# Designing a minibinder against a Bacteroidota sorting-domain protein

The target is the secretion system C-terminal sorting domain-containing protein from Bacteroidota.

Target sequence: MKKILTIALTVVSINLISQSFAVQENNMSLSGQYTDNDFSKNTFLEAFLDDSLTWEIVVDSMPSTWEFSNCFPTCYTVGVTSGDLVISNGQSYYLNCHIYPNNTAGEGIITMKISSITGTTEFVTWHGVAGNVGIINDFFNQKDKIKRIYNLNGQIVNDLIPNNIYIIELQNGLIYKTFVTN

Starting binder: QYILNSEGQGYPLPESKEAIAEFVSSLEEGVRKAVAAGQDSEISRRLFELFAEYRRAAAAGASREALRREARQIGTVFEDFLFNMKVPELQ

Predicted complex (target, then binder):
């Protein structure tokens, strides 16, 4: 932070540089077909100070048949819209919200407000679209770009055997985990 | 056949009681194998609680809709399990 606040402007710098946390990605866009019943995309909260936080869903602009569940700081059932947590300096916290269209096409917005007792406030938004817009599963289109498949021991394998978890390395360097049922 | 992944890309949820039971059974098999490979965590412990809850509801004659709702919750936590799994040293 700038040193401009060592004197009279120190009060202003407290409001501008004394953040106890930050969120890596504040806006997540999700899209798919109305039959895809669980959309999510995570981000992280990075703690810069020990603090006490509250979280609350402050925007729920979804079709009445849509539901959501929050996975921050832990995974909650549908219907939980607020809570609190204590953060520790230097820790990173998984932050995710799952949107459930329940076989109904539409568009929805969920915004979570995260507030600190020390003054830091962040807003995190998930914008979901579930419709017949002809989104062919982009994940399957990425299969032509698989570089290597690994089992959970880190060994290269050639096939995905159902009911096993695998680690997929794409040609572009992206790593993800996958699971296929029978 | 259903695909779940750590990227949260959405997936169809089974509709019939039989398909729901197969889906849940497949996920449980996957979690048990992952734990045997060293991936035990708070999330895997939560999943085992959910699997037990599902079995109790099914044994008690819960409706298809109630079992489907439980399966959705299981799938949700399973995707978070996938995301939070440690990546071993790759060959």
């Amino acid at each position: 932070m700038k040193k401009i606040l060592t004197i009279a402007l120190t009060v202003v710098s407290i409001n501008l540089i004394s953040q106890s946390f930050a969120v890596q990605e504040n806006n997540m866009s999700l899209s798919g077909q109305y039959t895809d019943n669980d959309f999510s995309k995570n981000t992280f909260l990075e703690a810069f100070l020990d603090d006490s936080l509250t979280w609350e869903i402050v925007v729920d602009s979804m079709p009445s048949t849509w539901e959501f569940s929050n996975c921050f700081p832990t995974c909650y059932t549908v219907g939980v819209t607020s809570g609190d947590l204590v953060i520790s300096n230097g820790q990173s916290y998984y932050l995710n919200c799952h949107i459930y269209p329940n076989n109904t096409a539409g568009e929805g917005i969920i915004t979570m407000k995260i507030s600190s007792i020390t003054g830091t406030t962040e807003f995190v938004t998930w914008h979901g679209v579930a419709g017949n817009v002809g989104i062919i599963n982009d994940f399957f289109n990425q299969k032509d770009k698989i570089k290597r498949i690994y089992n959970l021991n880190g060994q290269i394998v050639n096939d995905l055997i159902p009911n096993n978890i695998y680690i997929i390395e794409l040609q572009n360097g992206l790593i993800y985990k996958t699971f296929v049922t029978n | 056949q259903y695909i779940l992944n750590s990227e949260g890309q959405g997936y169809p949820l089974p509709e019939s009681k039989e398909a729901i039971a197969e889906f849940v059974s497949s996920l449980e098999e996957g979690v048990r194998k992952a734990v045997a490979a060293g991936q035990d965590s708070e999330i895997s412990r939560r999943l085992f609680e959910l699997f037990a809850e599902y079995r109790r509801a099914a044994a008690a004659g819960a409706s298809r809709e109630a079992l489907r709702r439980e399966a959705r919750q299981i799938g949700t936590v399973f995707e978070d399990f996938l995301f939070n799994m440690k990546v071993p040293e790759l060959q």

Every verdict on binding here is computed from a predicted interface, so neither structures nor outcomes are measured.

## Helix 3 and its surroundings

What do Q73F, T76A and D80Q do together in the binder's helix 3? Predicted affinity increases, and this design becomes the baseline. Where Q73 only grazed target T77, the phenylalanine ring lies against target C75, Y76 and T77, probably burying more surface. A76 gives up hydrogen bonds to target D38 and Y100, and Q80 those to target Y94 and H98. Meanwhile, binder R46 gains hydrogen bonds to target T74 and the C75 backbone. No single mutation can take the credit.

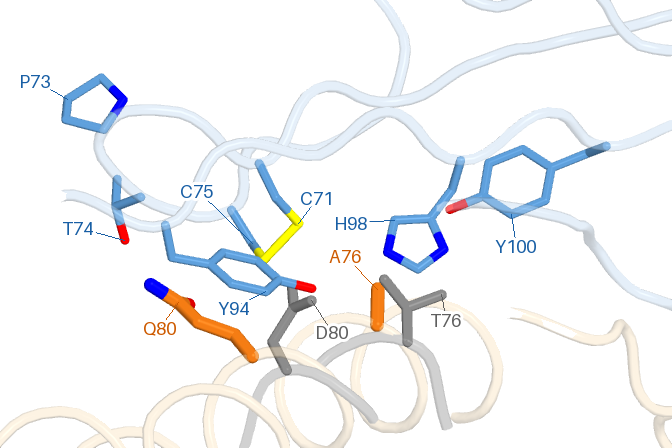
D80Q and T76A, with old side chains in gray, new ones in orange, and target residues including C75, Y94, H98 and Y100 in blue. In every panel, a dashed line is a polar contact in that particular model; only those that persist from model to model count as bonds in the text.

How does the binder respond to P12R, in the loop after strand 1, with R46Q in helix 2? Predicted affinity decreases sharply, so the baseline stays. R12 reaches target T35, but the shorter, neutral Q46 loses the hydrogen bonds to target T74 and C75. That loss is the likelier cause, though this round cannot separate the mutations.

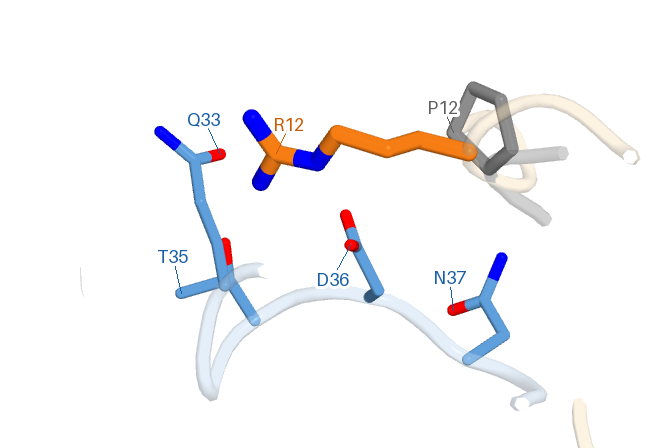
P12R beside target Q33, T35, D36 and N37.

What if leucine enters at the binder's N-terminus, helix 1 and helix 3, as Q1L, F23L and R72L? The result is a decrease in predicted affinity, and none is kept. L72 still touches target N37 and Y100 but, being uncharged, cannot keep the salt bridge to target E67. L1 drops a hydrogen bond to the backbone of target T181, and L23 loses a faint contact with that residue. The missing polar interactions may be responsible.

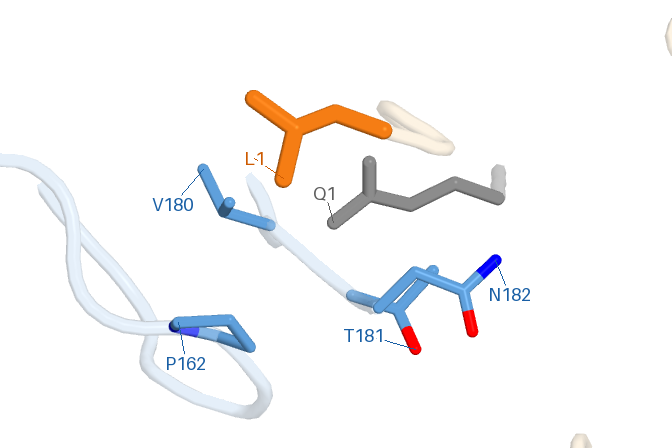
Q1L with target P162, V180, T181 and N182.

## Around target T74 to T77

What does F73E do by itself in binder helix 3? It decreases predicted affinity, and F73 remains. Glutamate finds no lasting partner in place of the ring's contacts with target C75, Y76 and T77. The binder shifts, losing the hydrogen bond from its R46 to target T74 and its loop contacts with target N37. This patch appears to suit a broad nonpolar ring better than a carboxylate, which is costly to bury.

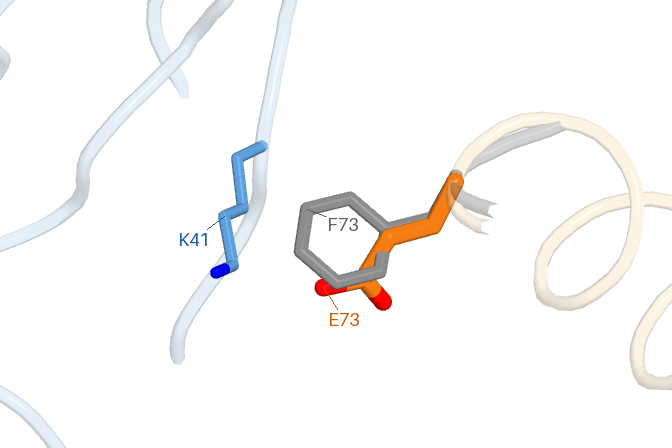
F73E and target K41, with the old binder laid onto the new pose.

And R46M alone, in binder helix 2? Predicted affinity decreases greatly, leaving the baseline unchanged. Methionine is long and flexible like arginine, but its side chain cannot donate hydrogen bonds to target T74 or the C75 backbone. Contacts gained elsewhere, such as binder I3 with target F140, do not compensate. This round isolates R46 and suggests that its charged, hydrogen-bonding tip matters.

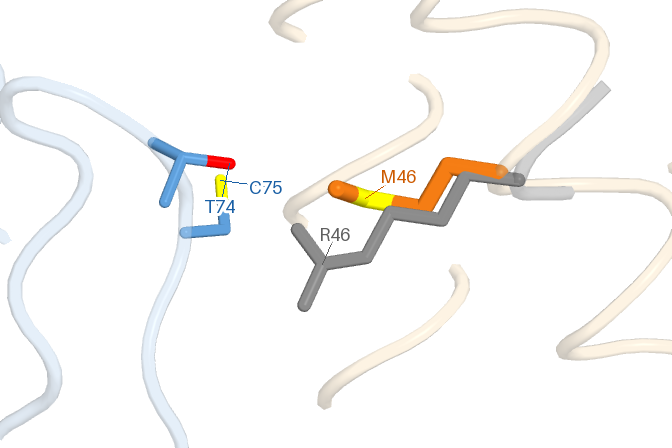
R46M next to target T74 and C75.

## Helices 1 to 3 and the C-terminal loop

What follows from S26E in binder helix 1, with F73I and F83N in helix 3? A large decrease in predicted affinity follows, and the set is dropped. In a shifted pose, I73 meets target V129 instead of the C75 patch, and E26 hydrogen-bonds to target N182 instead of N163. The small, polar N83 loses the ring's contacts with target N42 and Y94. Removing both aromatic side chains plausibly unseats the helix.

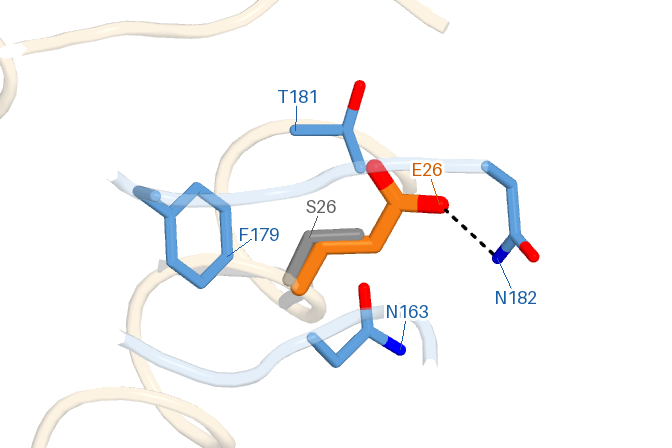
S26E with target N163, F179, T181 and N182, the old binder overlaid on the new pose.

How does L27M in binder helix 1 combine with R46Q? Predicted affinity decreases steeply, and neither is retained. In the baseline, L27 rests against target F179 while R46 bonds to target T74 and C75. The variant cannot be placed reliably, so its contacts offer no explanation, although the result fits the earlier replacements of R46.

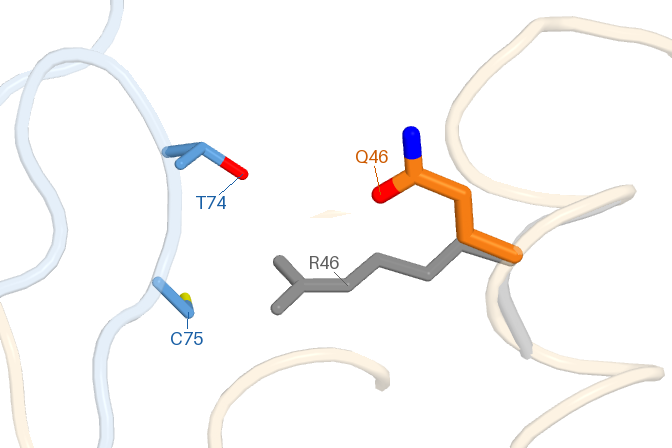
R46Q near target T74 and C75, with the variant laid onto the earlier design's pose.

What happens when binder helix 3 carries F73H and E79Q? Predicted affinity decreases, and the baseline holds. Q79 removes a negative charge close to target D38, but the hydrogen bond to target S40 goes too. The binder shifts, bringing H73 to target E107 and V129, and Q79 to target A105 and N132. Histidine's smaller, more polar ring may be a poor substitute for phenylalanine, though E79Q could also contribute.

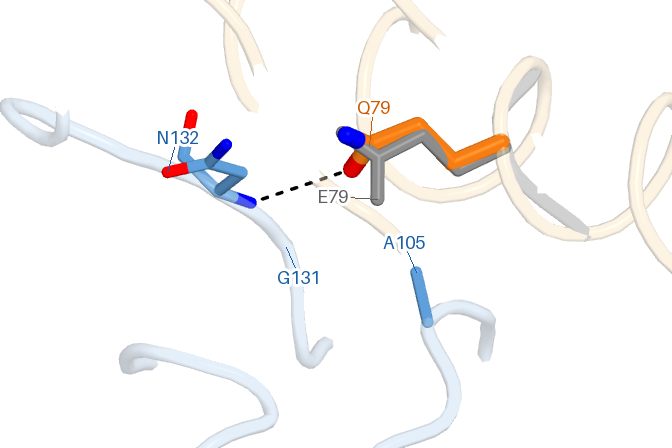
E79Q with target A105, G131 and N132, the old binder superimposed on the new pose.

Where do Q80R and N84V in helix 3, plus Q91F at the C-terminus, take the binder? They bring a large decrease in predicted affinity and are discarded. The binder docks differently: positions 80 and 84 both leave target Y94, and R80 forms a salt bridge with target E107. F91 lacks the earlier backbone hydrogen bond to target G154. A new salt bridge evidently need not make up for a displaced interface.

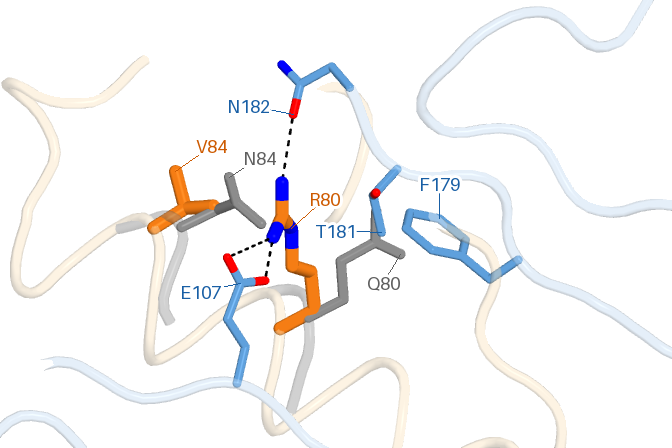
Q80R and N84V with target E107, F179, T181 and N182, the old binder laid onto the new pose.

What about the hydrophobic exchanges F73M and L82I in binder helix 3, with L90M in the C-terminal loop? Predicted affinity decreases by a wide margin, so none carries forward. M73 makes no stable target contact, and I82 keeps target K177 but loses I165. M90 retains target Y150 and adds I175. Side-chain shape seems to matter beyond hydrophobicity, though each mutation's share is unknown.

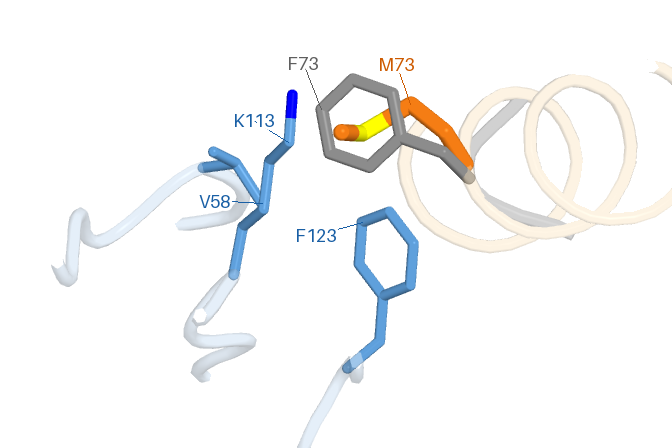
F73M with target V58, K113 and F123, the old binder overlaid on the new pose.

## Strand 1 and the helical face

What is the effect of L4I in the binder's strand 1? Predicted affinity increases, and I4 joins the baseline. Both residues make the same backbone hydrogen bond with target F179, so the contacts do not explain the gain. One possibility is that β-branched isoleucine, which favors extended backbones, steadies the strand for pairing with the target.

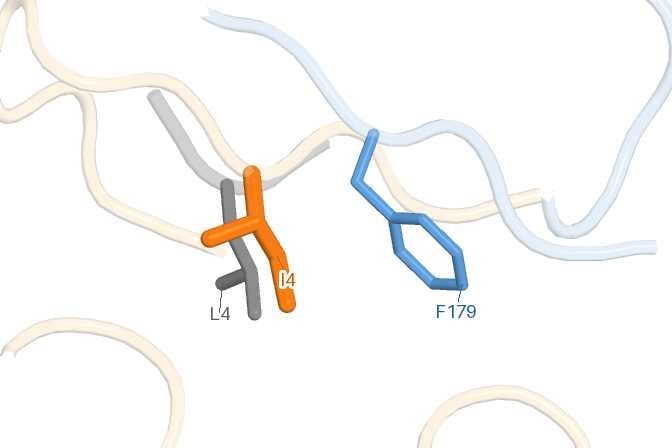
L4I alongside target F179.

How do R46Q, F73Q and A76S fare across binder helices 2 and 3? Predicted affinity decreases strongly, and the baseline stands. Q46 keeps a hydrogen bond to target T74 but not to the C75 backbone, while Q73 touches only target T77. S76 adds contact with target C75 and retains H98. The glutamines seem to reproduce only part of what arginine and phenylalanine supply, though serine's effect is not isolated.

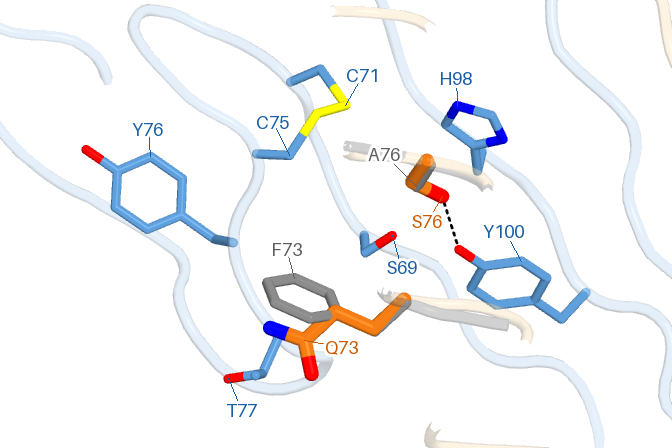
A76S and F73Q among target residues including C75, Y76, T77, H98 and Y100.

What comes of Q80W and L82W in binder helix 3, with P88I in the following loop? There is a large decrease in predicted affinity, and all three are set aside. In the baseline, Q80 lies against target C75 and Y94, L82 against target I165 and K177, and P88 against target L152, N153 and I167. The variant has no trustworthy pose, so crowding by the bulky tryptophans is only a guess.

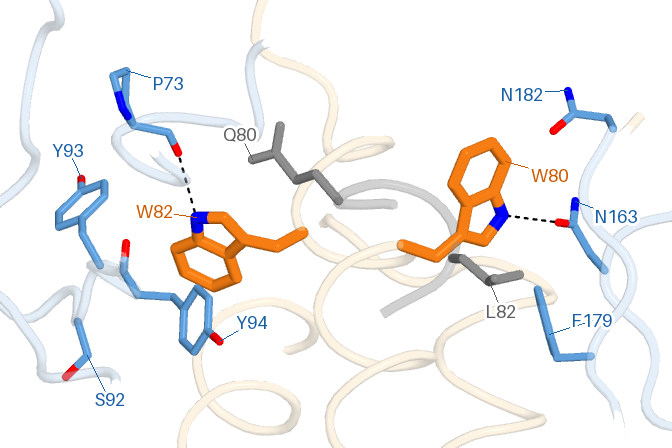
Q80W and L82W with target residues including P73, Y94, N163 and F179.

## The binder's loops

What does the loop mutation P12R do when paired with A19E in binder helix 1? Predicted affinity increases, and both enter the baseline. Neither position had a stable target contact before; now R12 skims target T35, D36 and N37, while E19 still has none. Elsewhere, binder Q9 gains a backbone hydrogen bond with target S40, and binder E79 no longer sits close to the like charge of target D38. Attraction between R12 and this acidic target loop may help, but neither mutation is tested alone.

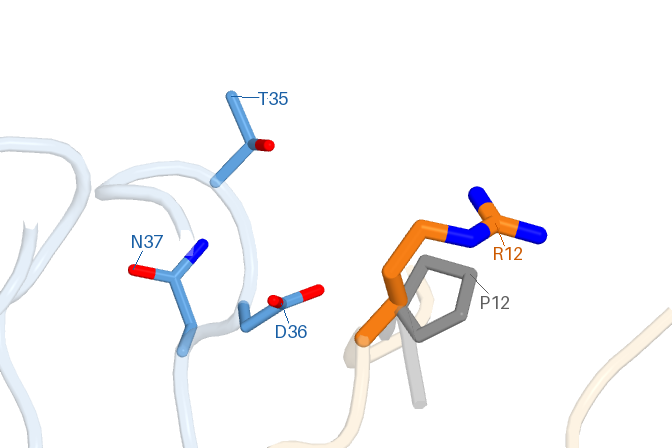
P12R near target T35, D36 and N37.

How do L13Q, in the same binder loop, and Q91H, at the C-terminus, play out? They decrease predicted affinity and are not adopted. Q13 touches target N37 and D38 as leucine did. H91 keeps the backbone hydrogen bond to target G154 but loses contact with target Q155 and I156, including a hydrogen bond to the I156 backbone. That loss, along with the broken bond from binder Q9 to target S40, may explain the result.

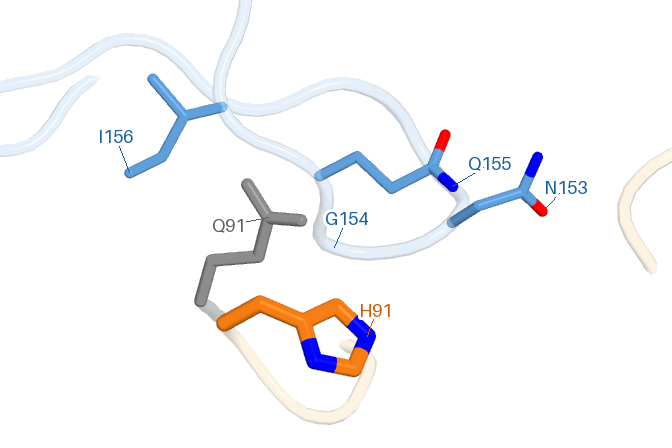
Q91H beside target N153, G154, Q155 and I156.

## What the target wants from a binder

The best design carries L4I, P12R, A19E, Q73F, T76A and D80Q. Its predicted affinity is far above the starting binder's, and its interface is modelled with confidence.

Best design: QYIINSEGQGYRLPESKEEIAEFVSSLEEGVRKAVAAGQDSEISRRLFELFAEYRRAAAAGASREALRREARFIGAVFEQFLFNMKVPELQ

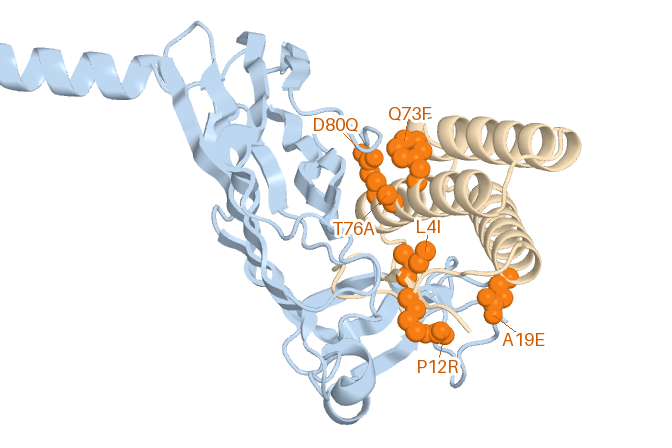
The whole final complex, with the target in pale blue, the binder in pale orange and side chains that differ from the start as orange spheres.

The predictions most clearly favor arginine at binder position 46, hydrogen-bonding to target T74 and the C75 backbone, and phenylalanine at binder position 73, covering target C75 to T77. They also prefer isoleucine to leucine at binder position 4, where the strand pairs with target F179.

On the weaker evidence of combined mutations, they favor keeping binder R72 for its salt bridge to target E67, binder L82 and F83 for nonpolar contact with target I165 and Y94 respectively, and binder Q91 for hydrogen bonds to target G154 and I156. The binder's small A76, neutral Q80 and charged R12 and E19 are supported only as members of their groups.

The predictions argue against replacing binder R46 or F73, even with side chains of similar length or hydrophobicity. More tentatively, they disfavor tryptophan at binder positions 80 and 82, arginine at 80, and combinations that gain new contacts by pulling helix 3 from its seat.